# Reading a nanobody's interface with a FeoA-like domain

The nanobody covers a surface of the ferrous iron transporter FeoA-like domain-containing protein where a short helix lies beside a strand. Methionines and leucines make the middle of this patch nonpolar, with charged residues around its edge.

Target sequence: MKMSDLAVNQQARVLAFAGGDTSYCQQLMAMGMLPNTVFTVLRVAPLGDPIEIDIRGMTLCLRKREANCFIIEAC

Starting nanobody: QLQLVESGGGLVQAGGSLRLSCTASGSGKFMGWFRQGPGKEREFVASIRVSDGITYYVDSVKGRFTISRDNAKNTLYLQMNSLKSEDTAVYYCAAILARDKSQPPHWGKGTRVTVSS

This is the structural model for those sequences.
Amino acid sequence: MKMSDLAVNQQARVLAFAGGDTSYCQQLMAMGMLPNTVFTVLRVAPLGDPIEIDIRGMTLCLRKREANCFIIEAC
Amino acid sequence: QLQLVESGGGLVQAGGSLRLSCTASGSGKFMGWFRQGPGKEREFVASIRVSDGITYYVDSVKGRFTISRDNAKNTLYLQMNSLKSEDTAVYYCAAILARDKSQPPHWGKGTRVTVSS
């Protein structure tokens, strides 16, 4: 499933790297978006982009293009 | 302009250790190491969040590699222990500013690590 399928306060786990523009994905991995990492959706902007998540004690603000780098599953 | 210079690469036997260094003219919000093996895409290895020192590792290096940073010298380190042949790669130091994710990380030129059996 994609991150855009998640609701506010829903938890999910990063399963894998989905591909795409590696520059975005490289930065997200270095910021902790790694396989088996659990995150929580904090906010979704009115237009569905950007999405704020809590991951390992920090807030990341993700655009839809950045979120599409990863395959996730709901927890 | 942020400049990153890696050093410490070399040839080492499997089971051995190396310590990589990266001297930086500044820092980002995250500093890290990536590597590119022969015929492979560049992959994340380890990173450190500069503000509080929280570290992240790819699972394949957990327990063997340690990332650290000397704030006074603005130097990033990667201690690599129990090296395996699959660790053979060019290792790149990276700085991530986190202000504009549409831009690539700032990269060094890399330092080559070869692990022989």

Numbering runs sequentially along each chain, without an antibody scheme. All structures and binding outcomes here are computational estimates, and none has been measured. Each design mutates the parent sequence, meaning the best binder so far.

## CDR1 and its neighbours

Binder Lys29, in CDR1, has no lasting contact with the target. What does p.Lys29Leu do?

The predicted effect is large and positive, and Leu29 joins the parent sequence. Leucine makes no consistent contact either, so its own contacts do not explain the gain. Elsewhere, binder Arg99 now reaches target Tyr24 and Met58, while binder Arg49 leaves that methionine and binder Lys101 loses its hydrogen bonds to target Gln27 and Cys61.

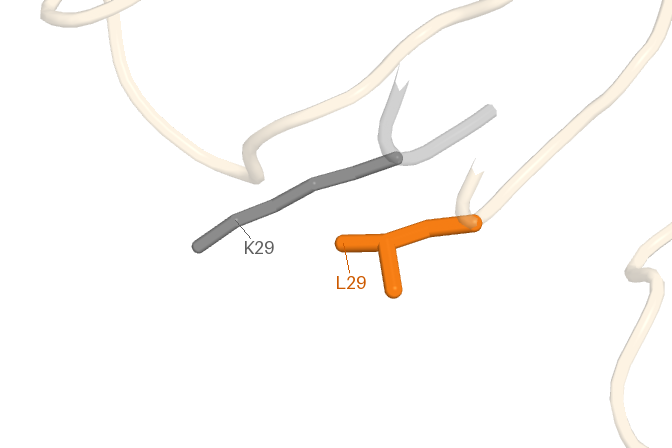
Close-ups show the old side chain in gray, the new in orange and target residues in blue, though none is near enough to draw for p.Lys29Leu. Dashes in these pictures mark polar contacts in a single prediction; the text follows the consensus of the predictions, so the two can differ.

Binder Phe30 rests on target Met31 and Met58, and binder Arg49 hydrogen-bonds to the backbone of target Arg56. In CDR3, Arg99 touches target Tyr24, Met58 and Leu60, while Lys101 meets target Tyr24 and forms a salt bridge with target Glu66. How do p.Phe30Asp, p.Arg49Ile, p.Arg99Lys and p.Lys101Arg fare together?

They are predicted to be strongly deleterious, leaving no reliable binding geometry. Aspartate against two methionines is a plausible cause, but the four mutations cannot be separated.

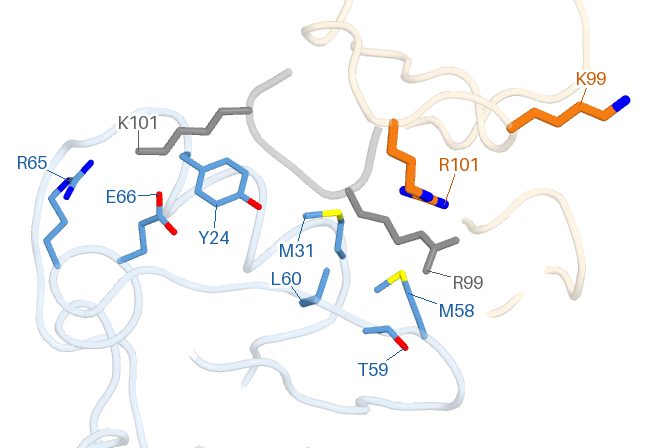
The mutations p.Lys101Arg and p.Arg99Lys are overlaid on the parent pose near target Tyr24, Met58, Leu60 and Glu66.

What if p.Phe30Val alone replaces the ring that lies against target Met31 and Met58?

The modelled interaction gets much weaker, and the nanobody cannot be placed with confidence. With the rest of this sequence unchanged, valine is probably too short to cover both methionines.

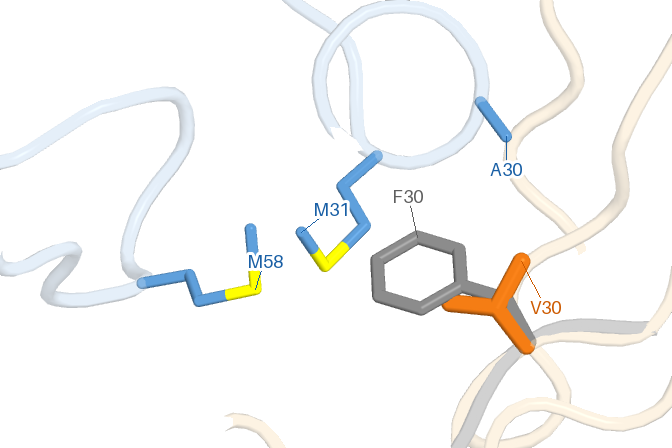
The mutation p.Phe30Val is overlaid on the parent pose beside target Ala30, Met31 and Met58.

Binder Leu29 has no regular partner, and Pro105 leans on target Gln27. Binder Arg99 and Lys101 both touch target Tyr24, among other residues. What follows from p.Leu29Tyr, p.Arg99Asn, p.Lys101Tyr and p.Pro105Leu?

This design is predicted to be severely damaging, with no dependable complex. Disturbing several CDR3 contacts at once, including the salt bridge, may be responsible.

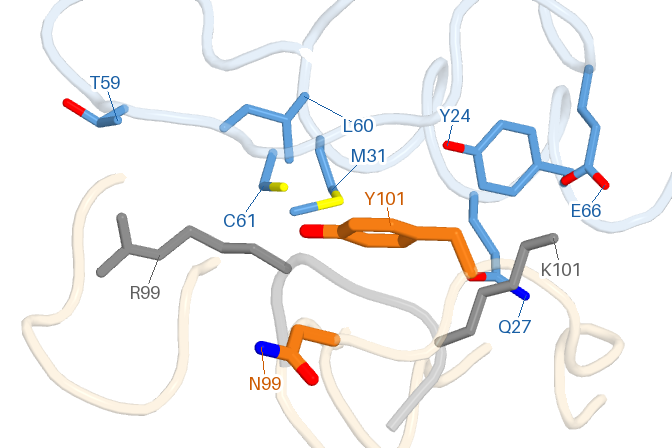
The mutations p.Lys101Tyr and p.Arg99Asn appear with target Tyr24, Gln27, Leu60 and Glu66.

## Around the end of the target helix

Binder Tyr56, just beyond CDR2, spreads across target Met31, Gly32, Leu34 and Arg56, sharing the methionine with binder Phe30. What is the effect of p.Phe30Arg with p.Tyr56Met?

The predicted effect is strongly negative, and the binder's position becomes uncertain. Removing both rings and bringing a charge to nonpolar surface could each contribute.

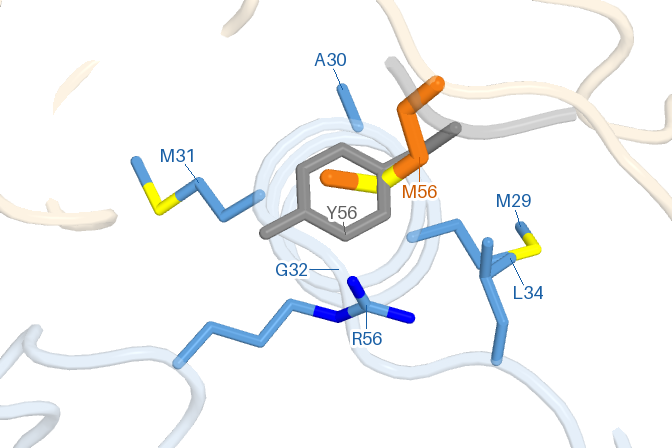
The mutation p.Tyr56Met is shown with target Met31, Gly32, Leu34 and Arg56.

Binder Ser47, just before CDR2, sits against target Ala30 and hydrogen-bonds to its backbone. How does p.Ser47Ile fare alongside p.Tyr56Asp, which replaces the ring over target Gly32 and Leu34?

The pair is predicted to be highly deleterious. No trustworthy arrangement emerges, perhaps because isoleucine lacks the bonding hydroxyl and aspartate lacks tyrosine's broad face.

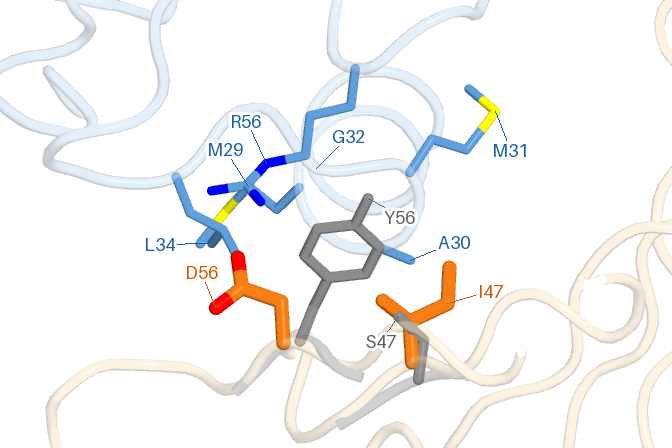
The mutations p.Tyr56Asp and p.Ser47Ile are overlaid on the parent pose near target Ala30, Gly32 and Leu34.

Binder Ile96 only grazes target Gln27, Ala30 and Met31, and binder Asp100 brushes target Tyr24. What happens when p.Ile96Trp and p.Asp100Ala accompany p.Phe30Ile and p.Tyr56Asn, which replace both rings on target Met31?

The modelled interaction gets weaker, and the binder shifts. Its Ile30 meets target Ala30 and Met31, Trp96 lies along the helix, and Ala100 skims target Gln27. Binder Asn56 hydrogen-bonds to target Arg56 and the Ala30 backbone. These contacts apparently fail to repay the loss of the rings and of backbone hydrogen bonds from binder Phe44 and Arg99.

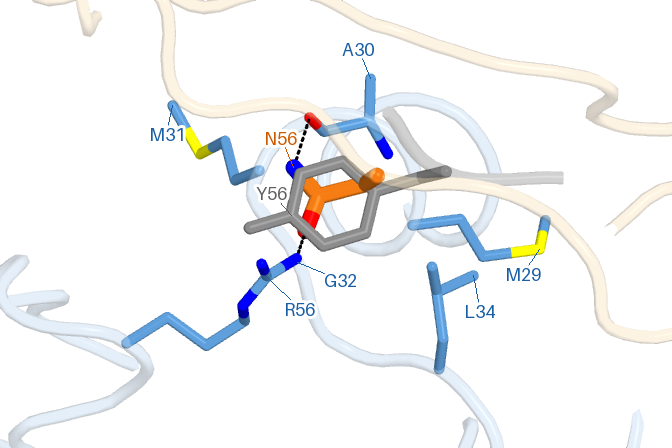
The mutation p.Tyr56Asn appears with target Ala30, Leu34 and Arg56.

Binder Ala98 lightly touches target Met31, which binder Phe30 also covers. What comes of combining p.Phe30Val and p.Ala98Ser?

A large negative effect is predicted, with no settled placement. As valine alone behaves similarly, serine does not appear to compensate for the missing ring.

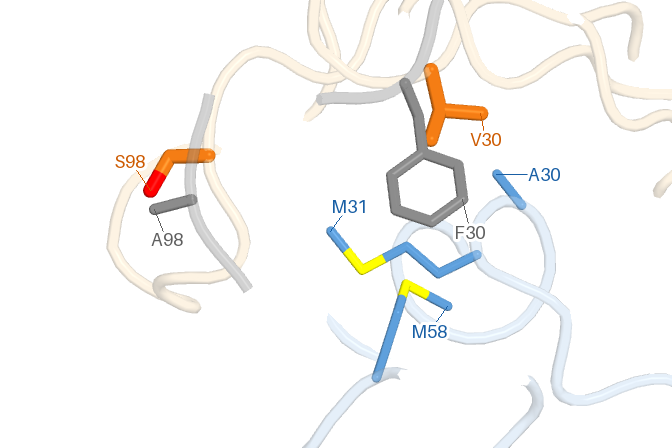
The mutations p.Phe30Val and p.Ala98Ser are shown beside target Ala30, Met31 and Met58.

## CDR2 and the loop at target Arg56

Binder Arg49 bonds to the backbone of target Arg56, near the methionines under binder Phe30. How does a design with p.Phe30Tyr and p.Arg49Ser compare?

It is predicted to be very damaging, and no clear binding mode remains. Serine may not reach the backbone, or tyrosine's hydroxyl may suit the methionines poorly.

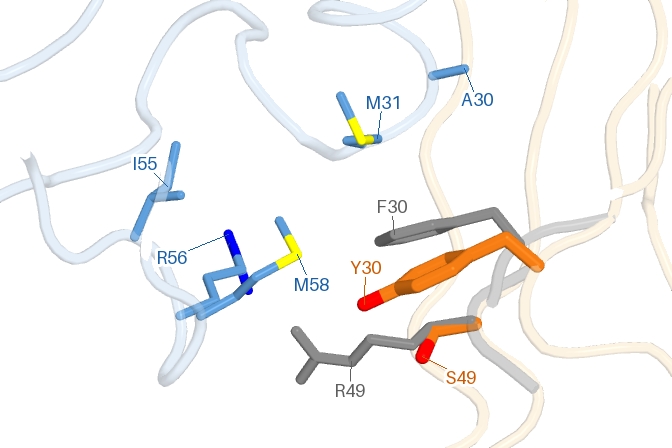
The mutations p.Phe30Tyr and p.Arg49Ser are overlaid on the parent pose near target Met31, Arg56 and Met58.

What does p.Arg49Tyr do by itself at that contact with the target Arg56 backbone?

The modelled interaction becomes far weaker, without a credible docked structure. This isolates position 49 and suggests that a rigid ring cannot stand in for arginine's long, flexible hydrogen-bond donor.

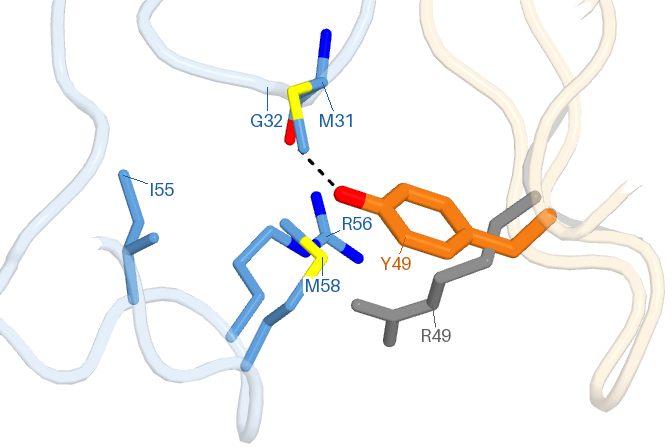
The mutation p.Arg49Tyr is shown with target Ile55, Arg56 and Met58.

Binder Arg49 and Tyr56 both contact target Arg56. What results from p.Arg49Asp with p.Tyr56Gln?

The combination is predicted to be strongly deleterious. In a shifted pose, binder Asp49 forms a salt bridge with target Arg56, while binder Gln56 retains only target Gly32 and Leu34. An added charge pair seemingly cannot replace the backbone bond and aromatic coverage.

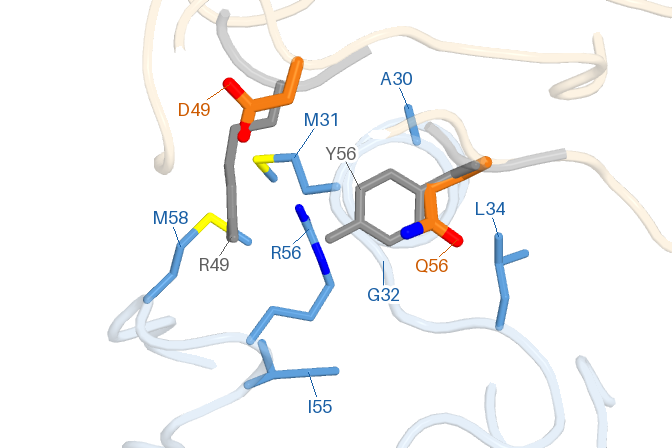
The mutations p.Tyr56Gln and p.Arg49Asp appear with target Gly32, Leu34 and Arg56.

## CDR3 between helix and strand

Binder Lys101 touches target Tyr24 and pairs with Glu66, close to the target's like-charged Arg65. Binder Leu97 has no stable contact, while Phe30 covers target Met31 and Met58 and Ala98 grazes the former. What do p.Phe30Val, p.Leu97Pro, p.Ala98Ser and p.Lys101Ile do together?

They are predicted to be beneficial, and all four enter the parent sequence. Ile101 nestles among target Tyr24, Gln27, Leu28, Met31 and Leu62, and binder residues 99 and 101 both form backbone-to-backbone hydrogen bonds with target Cys61. Val30 keeps target Met31, Ser98 skims it, and Pro97 makes no lasting contact.

Since the valine and serine pair is unfavourable by itself, the gain requires Pro97, Ile101 or both. Isoleucine plausibly fills a nonpolar pocket, while proline may shape the loop.

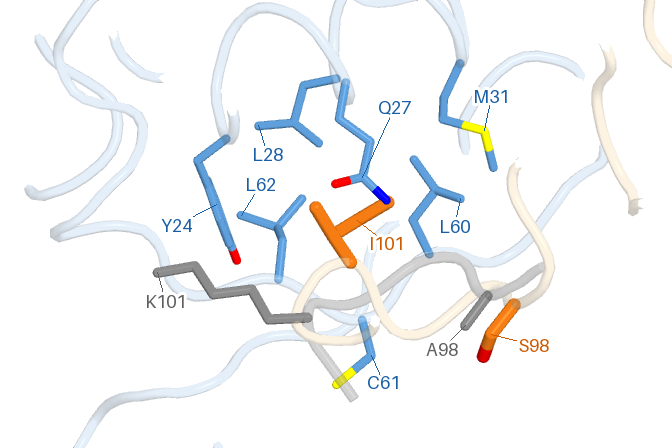
The mutations p.Lys101Ile and p.Ala98Ser appear near target Tyr24, Leu28, Met31 and Leu62, with the old binder laid onto the new pose.

Binder Ser47 and Arg49 bond to the target backbone at Ala30 and Arg56. Binder Ile101 occupies the pocket, and Ser102 brushes target Tyr24 and Arg63. What about p.Ser47Asp, p.Arg49Tyr, p.Ile101Val and p.Ser102Thr?

The predicted effect is sharply negative, leaving the complex ill defined. Tyr49 could be enough, given its earlier result alone, so little can be inferred about the others.

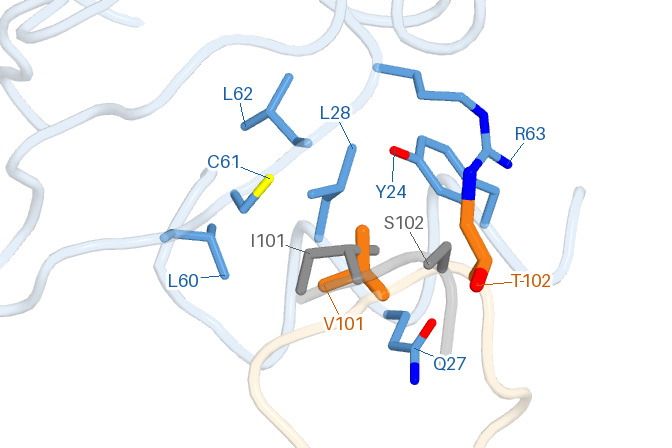
The mutations p.Ile101Val and p.Ser102Thr are shown with target Tyr24, Leu28, Leu62 and Arg63.

Binder Arg49 contacts target Arg56 and Met58, and Arg99 lies along target Met58, Thr59 and Leu60. Beside the lightly engaged Ser102, the backbone of binder Gln103 bonds to target Gln27. How do p.Arg49Met, p.Arg99Gln, p.Ser102Trp and p.Gln103His fare?

The modelled interaction gets much weaker, with no convincing placement. Losing both arginines or crowding the edge with tryptophan might explain it.

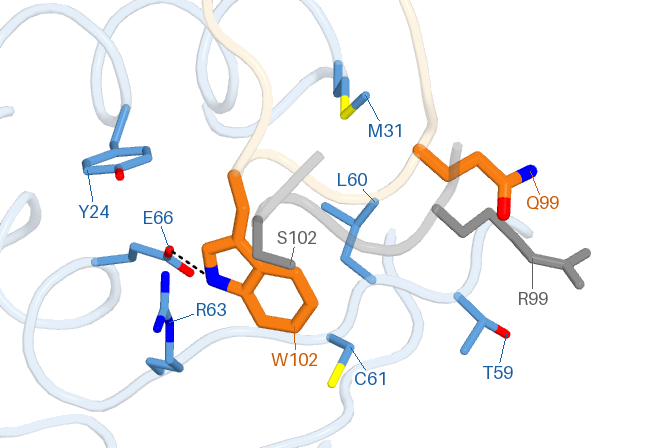
The mutations p.Ser102Trp and p.Arg99Gln appear with target Tyr24, Thr59, Leu60 and Arg63.

With binder Ser47 against target Ala30 and binder Ile101 reaching target Leu28 and Leu62, what do p.Ser47Trp and p.Ile101Trp produce?

They are predicted to be severely damaging, and the binder finds no reliable seat. Tryptophan is probably too bulky for one or both sites.

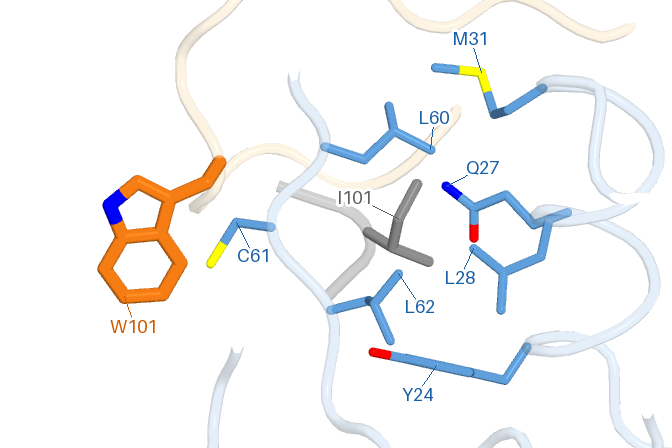
The mutation p.Ile101Trp is overlaid on the parent pose among target Tyr24, Leu28, Met31 and Leu62.

Binder Asp100 scarcely reaches target Cys61, and binder Gln103 bonds through its backbone to target Gln27. What changes with p.Asp100Phe and p.Gln103Asp?

The pair is predicted to be advantageous and is carried into the parent sequence. Phe100 rests against target Cys61, and Asp103 preserves the backbone bond. Binder Arg99 gains a salt bridge with target Glu52, and the Ile101 backbone bonds to target Gln27. Better nonpolar contact along the strand may help, although neither mutation is tested alone.

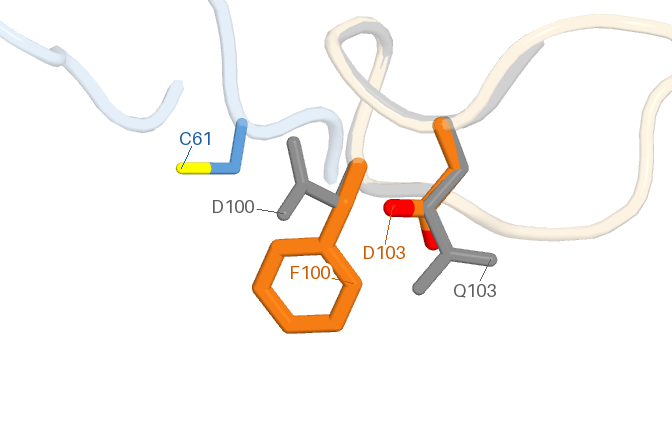
The mutations p.Gln103Asp and p.Asp100Phe are shown with target Cys61.

Binder Arg99 now pairs with target Glu52 and follows the target strand over Thr59 and Leu60, bonding backbone to backbone with Cys61. What does p.Arg99Ser do?

It is predicted to be deleterious, so arginine stays. Serine retains target Leu60 and the backbone bond but loses target Glu52 and Thr59, and binder Glu41 no longer rests on target Asp21. Arginine's length and charge therefore seem to add something beyond backbone pairing.

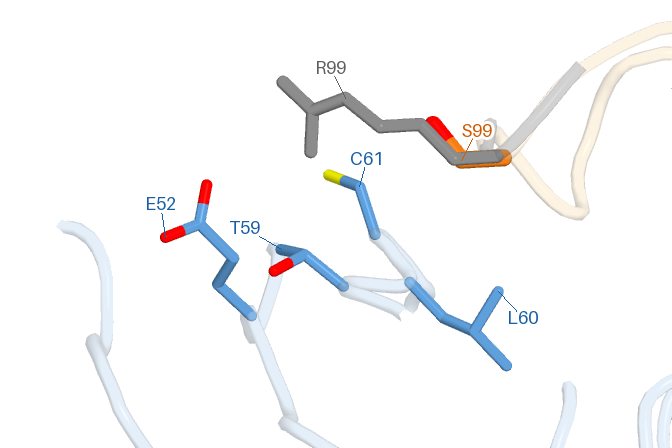
The mutation p.Arg99Ser appears with target Glu52, Thr59, Leu60 and Cys61.

## The whole interface

The best design carries p.Lys29Leu, p.Phe30Val, p.Leu97Pro, p.Ala98Ser, p.Asp100Phe, p.Lys101Ile and p.Gln103Asp. Its interface is confidently modelled, and its predicted interaction is far stronger than that of the starting nanobody.

Final sequence: QLQLVESGGGLVQAGGSLRLSCTASGSGLVMGWFRQGPGKEREFVASIRVSDGITYYVDSVKGRFTISRDNAKNTLYLQMNSLKSEDTAVYYCAAIPSRFISDPPHWGKGTRVTVSS

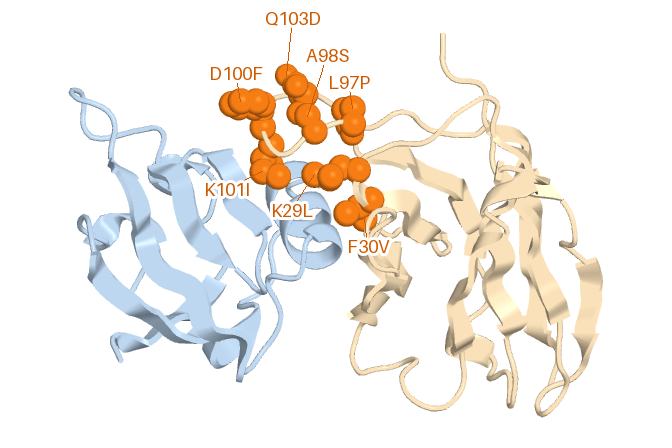
The final complex has the target in pale blue and the binder in pale orange, with side chains that differ from the start as orange spheres.

The predictions favour a CDR3 that pairs its backbone with target Cys61 and fills the space between helix and strand. That means a medium-sized nonpolar isoleucine at binder position 101, arginine at 99 reaching target Glu52, and probably an aromatic ring at 100. Leucine is preferred to lysine at binder position 29, which touches target Met58 in the final model.

Around the helix end, the favoured designs keep the binder's small, hydrogen-bonding Ser47, its long Arg49 and its aromatic Tyr56, alongside the unvaried Phe34 and Phe44. Binder position 30 suits a nonpolar residue against target Met31, with valine favoured only in company with the remodelled CDR3.

The predictions argue most directly against tyrosine at 49 and serine at 99. Less certainly, because those mutations come in groups, they discourage charge at 30, removal of the ring at 56, larger side chains at 47 and bulky aromatics at 101.